The target is the bacterial ribonuclease VapC: MARALVADTGGLLRALAKRPDGKPTWPKFEVALRSASRVVVPALVLAEVDHFLRDHRPAMHRLLEEIFDPATAYEYEPPDIHDILRALVFDRKFASLELGIVDASVAVVAERRRIYRVLTIDRDDFGPLRVGDRFELELELVP

The starting design is a 90-residue minibinder: GSKIRKIGKVTADMKFREPYRGNFYADVEVLSTQDPGDDNEENRLTGDETFDALDDWAKENDPDAELFYFPQDTGILKFINPTKTLFIRQ

Structure prediction before any mutation:
């Protein structure tokens, strides 16, 4: 019954952040991440997380260890050439949202993997987005 | 740029990043959680008290401010607290 997610940068950072006592700072994001059967992490999202965590290297290293541990629900998702071409289509079609290639790649991965639940805080970008051959499918924004 | 602030007992160095996609970000390094000249370790704020003081301060200035902490970055607090906090401003 647990469902898969595609992770966006802001969603992943919030799911991982803690208070000093170890309790999650954003419990709904932490629960969504922990409860997911699969958490697909697009390569460009991982690069953007690495950028945000450039002065927080132990946290970044721990995340990498978990993503590449086969016992976890994480799945690393590099793009192929078709994904990049599709991301350009999204970026042009939804130009008014100013997605950038990272958010566009999240949409492409969701579309290709048929995983339409996205772990994100960014309702302004992902709310209006539509995926599918005729741009008919909505993304479900989690939590 | 870098700016030292005193927020109650907390002395913090706030190093601002370049804006990114319309948001402002800062890295927060806690330098002290004790009043100057007070050598009694029992008067030092806990990690949670420090987090709450910084969070309260951030939200007084901007209710949409968000404070991030990642426990893998913690260290021993004396006059310099290596706990780093990322400020995300919408």
């Amino acid at each position: 019954m647990a469902r898969a997610l595609v992770a966006d940068t802001g969603g992943l950072l919030r799911a991982l952040a803690k208070r000093p006592d170890g309790k999650p700072t954003w419990p709904k994001f932490e629960v969504a991440l922990r409860s997911a059967s699969r958490v697909v992490v697009p390569a460009l999202v991982l690069a953007e997380v690495d950028h945000f965590l450039r002065d927080h290297r132990p946290a970044m290293h721990r995340l990498l260890e978990e993503i590449f541990d086969p016992a976890t629900a994480y799945e690393y998702e590099p793009p192929d050439i078709h994904d990049i071409l599709r991301a350009l289509v999204f970026d042009r079609k939804f130009a008014s949202l100013e997605l950038g290639i990272v958010d566009a790649s999240v949409a492409v991965v969701a579309e290709r993997r048929r995983i339409y639940r996205v772990l994100t805080i960014d309702r302004d970008d992902f709310g209006p987005l539509r995926v599918g051959d005729r741009f008919e499918l909505e993304l479900e924004l989690v939590p | 740029g870098s700016k030292i602030r005193k927020i109650g007992k907390v002395t913090a160095d706030m190093k601002f990043r370049e804006p990114y996609r319309g948001n402002f970000y800062a890295d927060v390094e806690v330098l002290s959680t004790q009043d100057p000249g007070d050598d009694n370790e029992e008067n030092r704020l806990t990690g949670d008290e420090t987090f709450d003081a910084l969070d309260d301060w951030a939200k007084e200035n901007d209710p949409d401010a968000e404070l991030f902490y990642f426990p893998q970055d913690t260290g021993i607090l004396k006059f310099i607290n290596p706990t780093k906090t990322l400020f995300i401003r919408q």

The site on VapC combines hydrophobic helical residues, including Leu13, Leu16, Phe52 and Leu53, with a loop carrying Lys18, Arg19, Pro20 and Asp21, and an acidic patch formed by Glu48, Asp103 and Asp125. The binder meets it through several loops, its first helix and part of its sheet. All structures and binding effects described here are model predictions, and experiments might show something different.

## Round 1: Positions 17, 21 and 70

Mutating the binder's loop residues arginine 17, arginine 21 and phenylalanine 70 to tryptophan is expected to reduce affinity greatly. Originally, Arg17 hydrogen-bonds to the backbone of target Phe52, Arg21 pairs with target Asp103 and Asp125, and Phe70 rests against target Leu16, Ala17, Leu53 and Ala59. The variant cannot be placed reliably, so lost charge and excess bulk are only possible explanations. The starting design is kept.

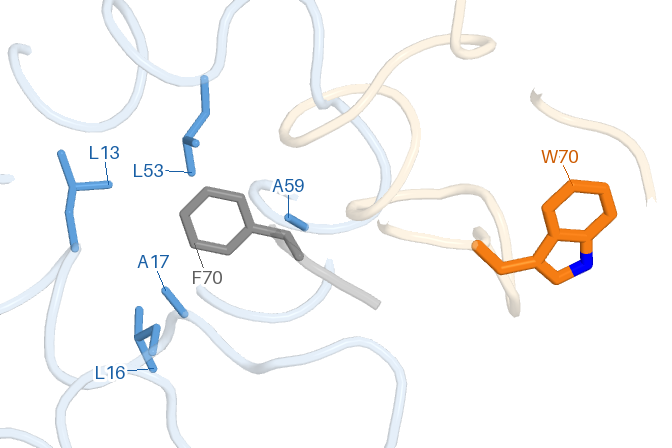
Phenylalanine 70 to tryptophan, overlaid on the earlier pose, with the old side chain gray, the new one orange, and target Leu13, Leu16, Ala17, Leu53 and Ala59 blue. Here and below, any dashes link polar atoms that lie close in one sampled model; a bond that most other predictions lack is treated as absent in the text.

## Round 2: Positions 72, 86 and 88

With glutamine 72 to asparagine, leucine 86 to aspartate and isoleucine 88 to leucine, all in loops, the modelled interface improves. Gln72 lies against target Pro58, Ala59 and Arg62, whereas the shorter Asn72 only grazes Pro58. Neither Asp86 nor Leu88 holds a steady contact. Elsewhere, binder Phe51 gains packing with target Arg19, and binder Phe68 with target Phe52, although some hydrogen bonds disappear. The mutated residues' own contacts do not explain the gain. All three mutations are carried forward.

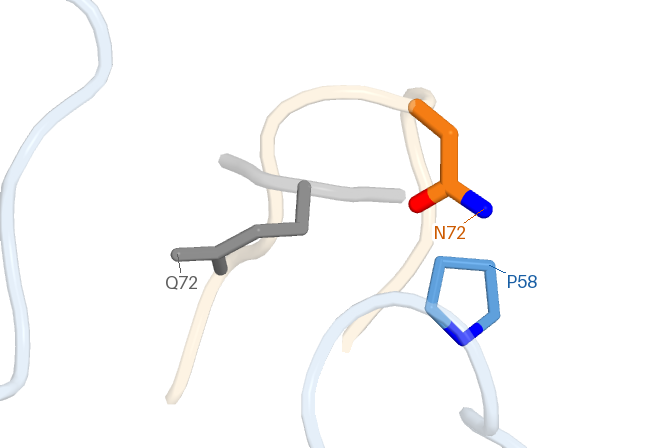
Glutamine 72 to asparagine beside target Pro58, with the old binder overlaid on the new pose.

## Round 3: Positions 20 and 76

The loop mutations tyrosine 20 to lysine and isoleucine 76 to leucine have a negative predicted effect. Position 20 trades a glancing contact with target Glu48 for packing against target His51. Ile76 sits against target Phe52 and His56, but Leu76 only brushes His56. Side-chain branching may therefore matter here, though the lysine could also be responsible. Neither is kept.

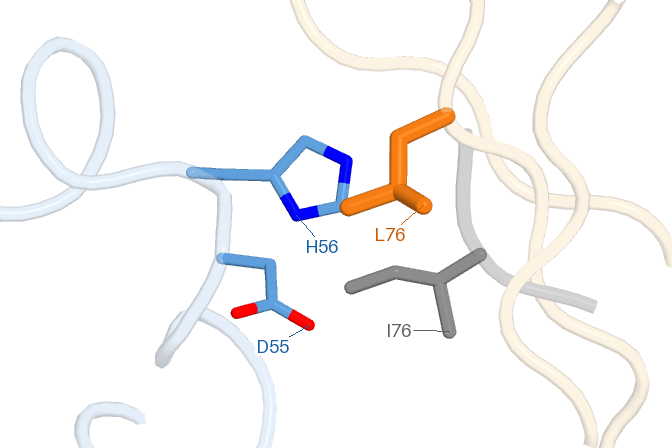
Isoleucine 76 to leucine near target Asp55 and His56, with the old binder overlaid on the new pose.

## Round 4: Positions 52 and 76

After aspartate 52 to alanine in the first helix and isoleucine 76 to methionine, the modelled interface deteriorates sharply. Ala52 cannot form the aspartate's salt bridge to target Arg19, and binder Asp48 loses its bridge to the same arginine. Met76 retains target Phe52 but not His56. Leaving Arg19 without these acidic partners plausibly contributes, and the variant is discarded.

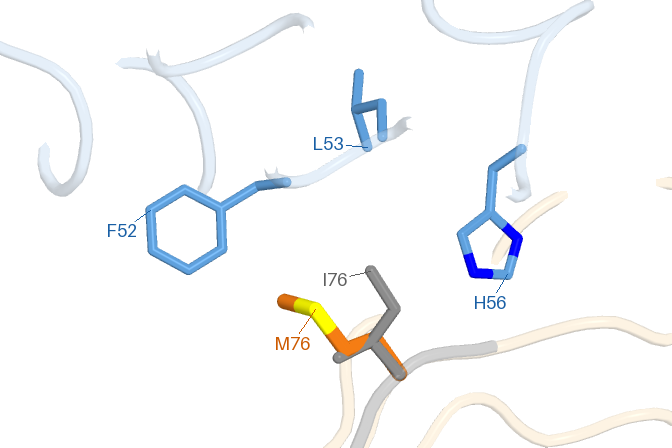
Isoleucine 76 to methionine beside target Phe52, Leu53 and His56.

## Round 5: Positions 17 and 48

Combining arginine 17 to glutamine with aspartate 48 to tryptophan, in the first helix, gives a variant that greatly underperforms in silico. In the best design so far, which is retained, Asp48 pairs with target Arg19 and hydrogen-bonds to the backbone of target Asp21. An indole may fit this polar spot poorly, but no dependable pose emerges, and Arg17 is removed too.

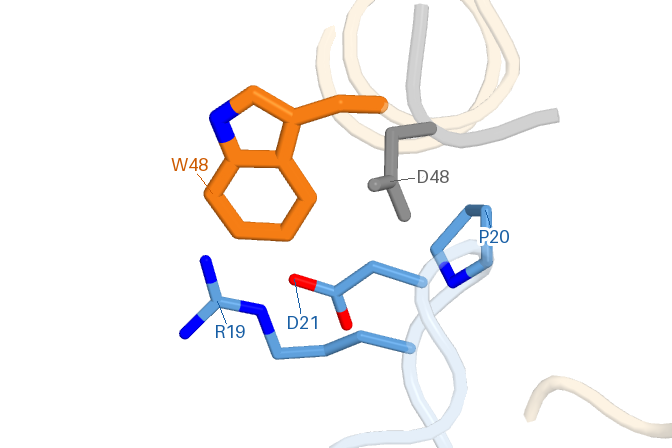
Aspartate 48 to tryptophan beside target Arg19, Pro20 and Asp21.

## Round 6: Positions 47, 51 and 66

For glycine 47 to methionine, phenylalanine 51 to glutamine and glutamate 66 to glutamine, the predicted effect is strongly negative. Beforehand, the helix residues Gly47 and Phe51 face target Pro20, the glycine only just touching it, while Glu66, in a loop, forms a salt bridge with target Arg14. Added bulk and a lost ring could spoil the fit around the proline, but the variant has no reliable pose to confirm this and is dropped.

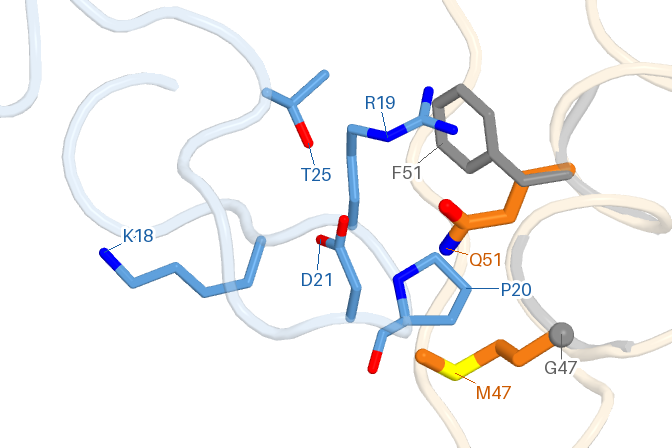
Phenylalanine 51 to glutamine and glycine 47 to methionine, overlaid on the earlier pose near target Lys18, Arg19, Pro20 and Asp21.

## Round 7: Positions 34 and 81

Glutamine 34 to asparagine, in a loop, and asparagine 81 to leucine, in the fourth strand, are together expected to enhance affinity. Neither position contacts VapC steadily before or after, so the effect is presumably indirect. Binder Tyr20 regains a hydrogen bond to target Glu48, and binder Arg21 one to the backbone of target Leu99, while some contacts with target His56 and Arg62 fade. Both mutations join the best design so far.

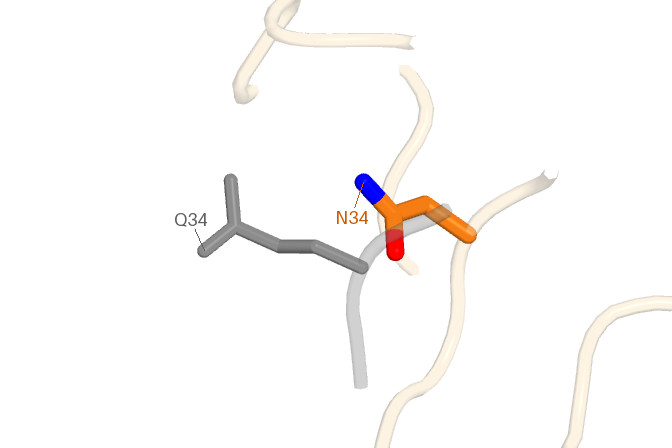
Glutamine 34 to asparagine, with no target residue near enough to draw.

## Round 8: Positions 48, 79 and 80

Aspartate 48 to tyrosine, with phenylalanine 79 to aspartate and isoleucine 80 to leucine in the fourth strand, makes the modelled interface deteriorate severely. Previously, Asp48 bonds to the backbone of target Asp21, Phe79 skims target His56, and Ile80 lies against target Phe52 and His56. Either a ring at position 48 or a disturbed strand might explain why no convincing pose remains. None is adopted.

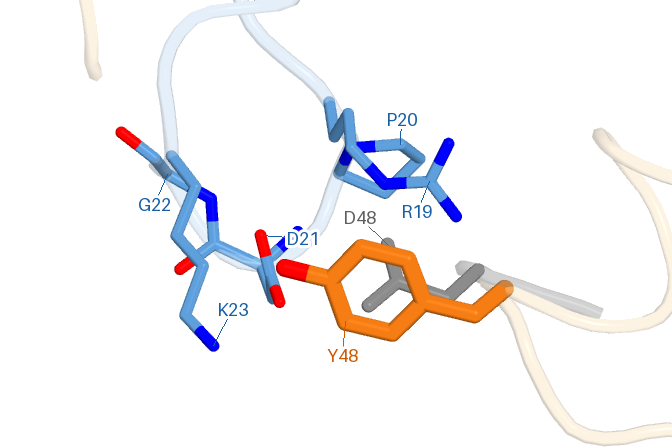
Aspartate 48 to tyrosine, overlaid on the earlier pose near target Arg19, Pro20 and Asp21.

## Round 9: Positions 48, 66 and 68

Aspartate 48 to alanine, glutamate 66 to glycine and phenylalanine 68 to methionine are expected to reduce affinity substantially. Ala48 loses the hydrogen bond to target Asp21, and Gly66 the salt bridge to target Arg14. In its loop, Met68 keeps the ring's contacts with target Leu13, Arg14 and Trp26 but exchanges Phe52 for Ala17. The missing polar bonds are a plausible cause, though not an isolated one. The variant is set aside.

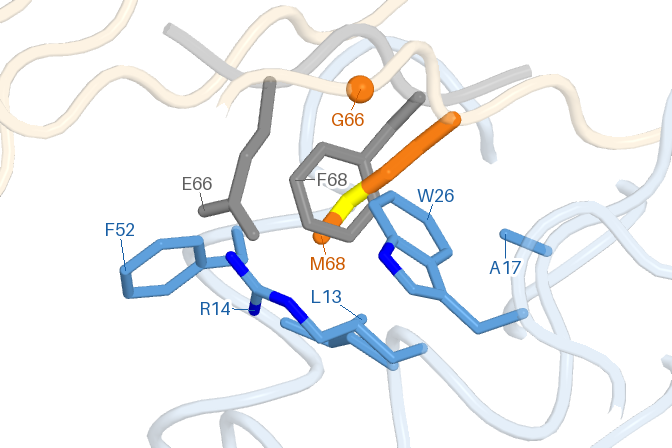
Phenylalanine 68 to methionine and glutamate 66 to glycine among target Leu13, Arg14, Ala17, Trp26 and Phe52.

## Round 10: Positions 20, 21 and 48

With tyrosine 20 to phenylalanine, arginine 21 to asparagine and aspartate 48 to asparagine, the predicted effect is roughly neutral. Phe20 and Asn21 disengage, giving up bonds to target Glu48, Leu99 and Asp103. Asn48 keeps the backbone bond to target Asp21 and replaces a close approach of negative charges with another hydrogen bond. Either this offsets the losses, or the lost contacts matter little. The best design so far stands.

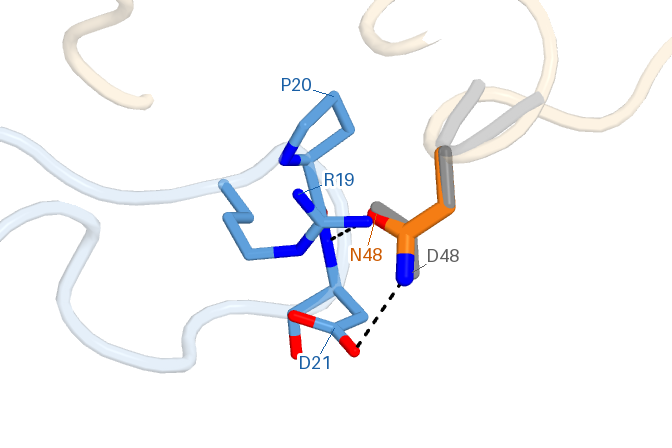
Aspartate 48 to asparagine beside target Arg19, Pro20 and Asp21.

## Round 11: Positions 17, 66 and 78

A variant carrying arginine 17 to asparagine, glutamate 66 to tyrosine and, in the fourth strand, lysine 78 to asparagine underperforms heavily in silico. Binder Arg17 and Lys78 ordinarily reach the backbones of target Phe52 and Asp55, respectively. Asparagine may be too short to do so, and tyrosine cannot form a salt bridge with target Arg14. The variant has no trustworthy pose in which to check this and is not kept.

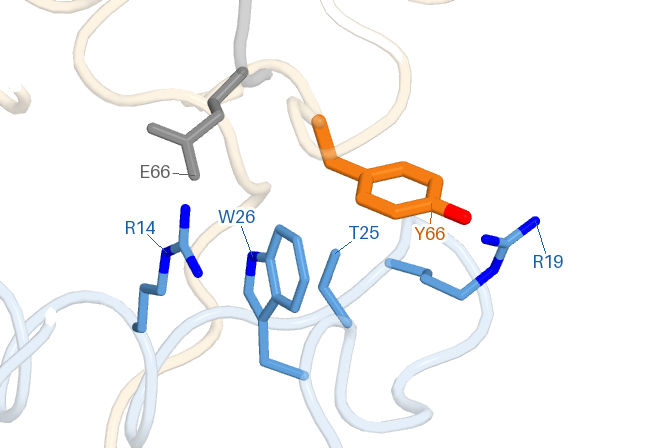
Glutamate 66 to tyrosine near target Arg14, Arg19, Thr25 and Trp26.

## Round 12: Positions 48, 66 and 78

Aspartate 48 to asparagine, glutamate 66 to serine and lysine 78 to glutamine leave predicted affinity about unchanged. Asn48 again adds a hydrogen bond to target Asp21. Ser66 replaces the salt bridge to target Arg14 with a hydrogen bond and still touches target Trp26, while Gln78 loses the bond to target Asp55. A polar partner for Arg14 may thus suffice, at least alongside Asn48. The mutations are not carried forward.

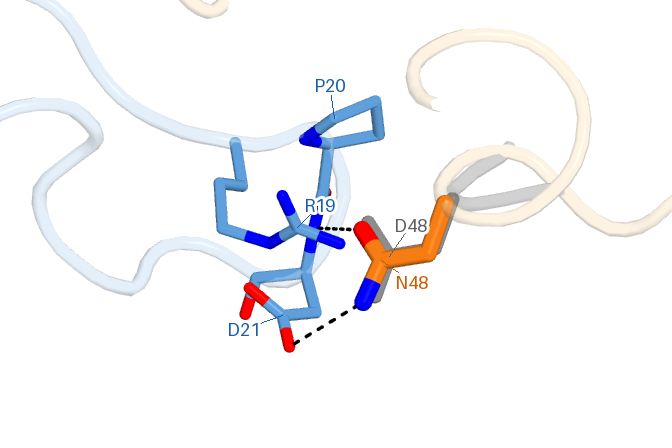
Aspartate 48 to asparagine with target Arg19, Pro20 and Asp21.

## Round 13: Positions 17, 69 and 70

Arginine 17 to methionine, tyrosine 69 to aspartate and phenylalanine 70 to tryptophan have a large negative predicted effect. The loop residue Tyr69 pairs its backbone with that of target Lys18 and lies along Lys18, Arg19 and Pro20. Aspartate offers less packing surface, tryptophan may overfill the space of binder Phe70, and methionine lacks arginine's hydrogen-bond donors. These remain inferences, since the discarded variant has no settled pose.

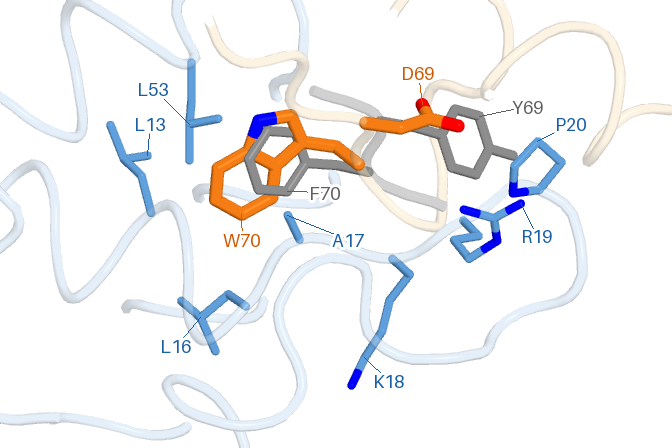
Phenylalanine 70 to tryptophan and tyrosine 69 to aspartate near target Leu16, Ala17, Lys18, Pro20 and Leu53.

## Round 14: Positions 25, 27 and 72

When tyrosine 25 to aspartate and aspartate 27 to asparagine, in the third strand, accompany asparagine 72 to tyrosine, the modelled interface deteriorates markedly. Asn27 turns a likely repulsion from target Asp55 into a hydrogen bond, and Tyr72 still touches target Pro58. However, Asp25 loses the ring's packing against target Phe52, and the binder shifts. That lost hydrophobic contact may outweigh the new bond. The variant is dropped.

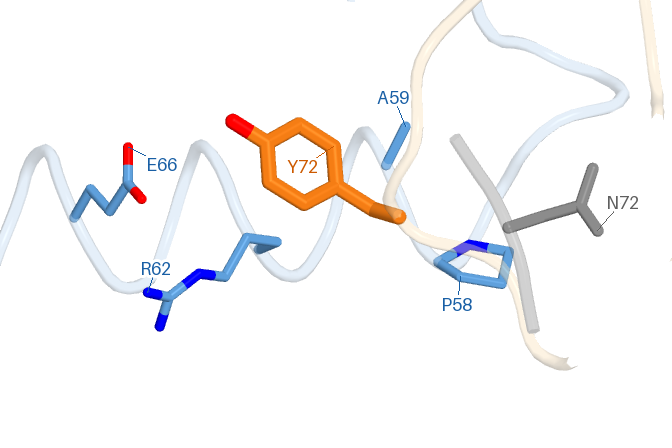
Asparagine 72 to tyrosine near target Pro58, Ala59 and Arg62.

## Round 15: Positions 52 and 71

Aspartate 52 to glutamate and proline 71 to glycine are expected to reduce affinity sharply. Glu52 preserves the salt bridge to target Arg19, but Gly71 loses the proline's packing against target Lys18 and its backbone bond to target Arg62. Neighbouring binder Phe70 also leaves target Leu16, which suggests that glycine loosens this loop. Neither mutation is retained.

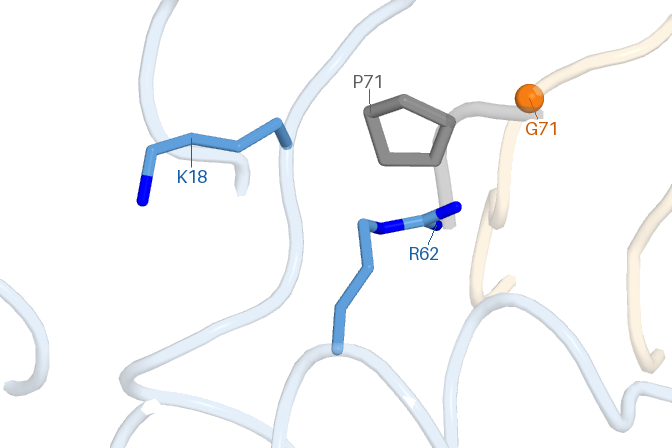
Proline 71 to glycine near target Lys18 and Arg62.

## Round 16: Positions 21 and 80

With arginine 21 to tryptophan and isoleucine 80 to methionine, the design underperforms in silico. Trp21 rests against target Thr9 and Glu48 instead of forming salt bridges with Glu48 and Asp103, probably a poor trade in an acidic patch. Met80 only grazes target Arg14 and Phe52, whereas Ile80 packs against Phe52 and His56. Either mutation could be responsible, and both are discarded.

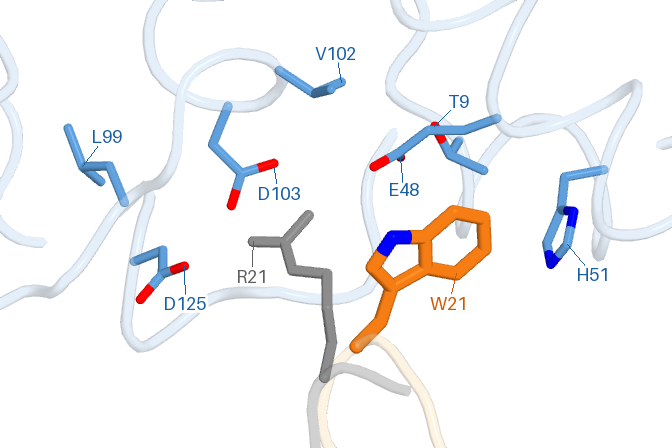
Arginine 21 to tryptophan among target Thr9, Glu48, Leu99, Asp103 and Asp125.

## Round 17: Positions 21, 51 and 71

For arginine 21 to tyrosine, phenylalanine 51 to glutamine and proline 71 to glutamate, the predicted effect is strongly negative. Tyr21 hydrogen-bonds to target Asp103 without a complementary charge, Gln51 still lies against target Arg19 and Pro20, and Glu71 leaves target Lys18 but forms a salt bridge with target Arg62. The contacts alone do not explain so large a decline, although lost aromatic surface and loop rigidity might. The variant is not adopted.

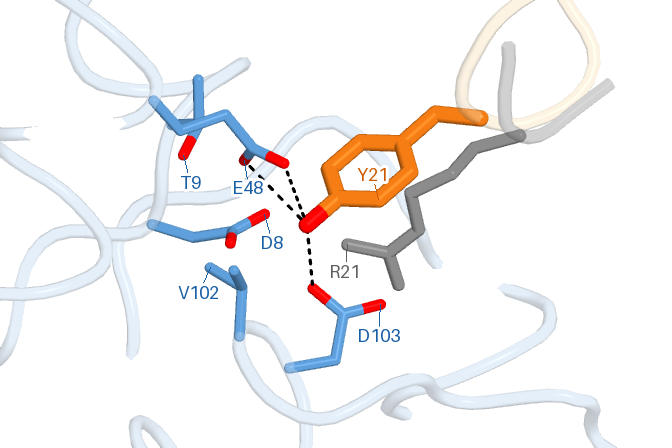
Arginine 21 to tyrosine near target Thr9, Glu48 and Asp103, with the old binder overlaid on the new pose.

## The resulting design

The overall best design comes from round 7: GSKIRKIGKVTADMKFREPYRGNFYADVEVLSTNDPGDDNEENRLTGDETFDALDDWAKENDPDAELFYFPNDTGILKFILPTKTDFLRQ

It carries Asn34, Asn72, Leu81, Asp86 and Leu88, has a confidently modelled interface, and far outperforms the starting design in silico. Of these residues, only Asn72 steadily touches the target.

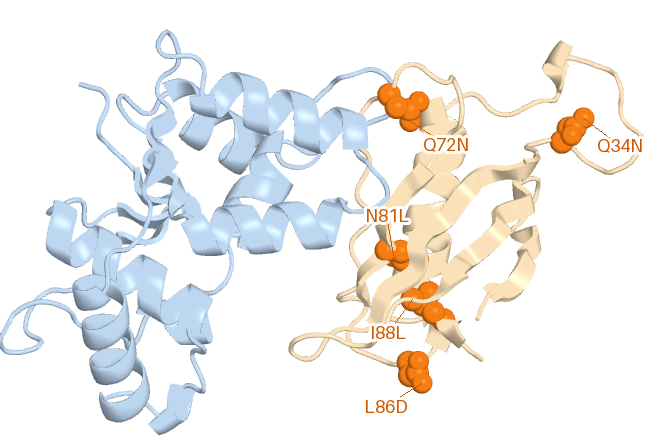
The final complex, with VapC pale blue, the binder pale orange and side chains that differ from the start as orange spheres.

The predictions favor a hydrophobic centre built on binder Phe68, Tyr69, Phe70 and Pro71, with Phe51 against target Pro20 and with Tyr25 and Ile80 against target Phe52. Around it, they favor polar binder residues: arginine at 17 for the target backbone, aspartate at 52 for target Arg19, and glutamate, or perhaps serine, at 66 for target Arg14. Position 48 suits a compact hydrogen-bonding residue, aspartate or asparagine. Binder Tyr20 and Arg21 complement the acidic patch but appear replaceable alongside Asn48.

Because every round combines mutations, these preferences are inferred rather than isolated. With that caution, the predictions favor avoiding aromatic rings at binder positions 21, 48 and 66, tryptophan at 70, polar replacements for the rings at 25, 51 and 69, and the removal of Arg17, Pro71 or Ile76.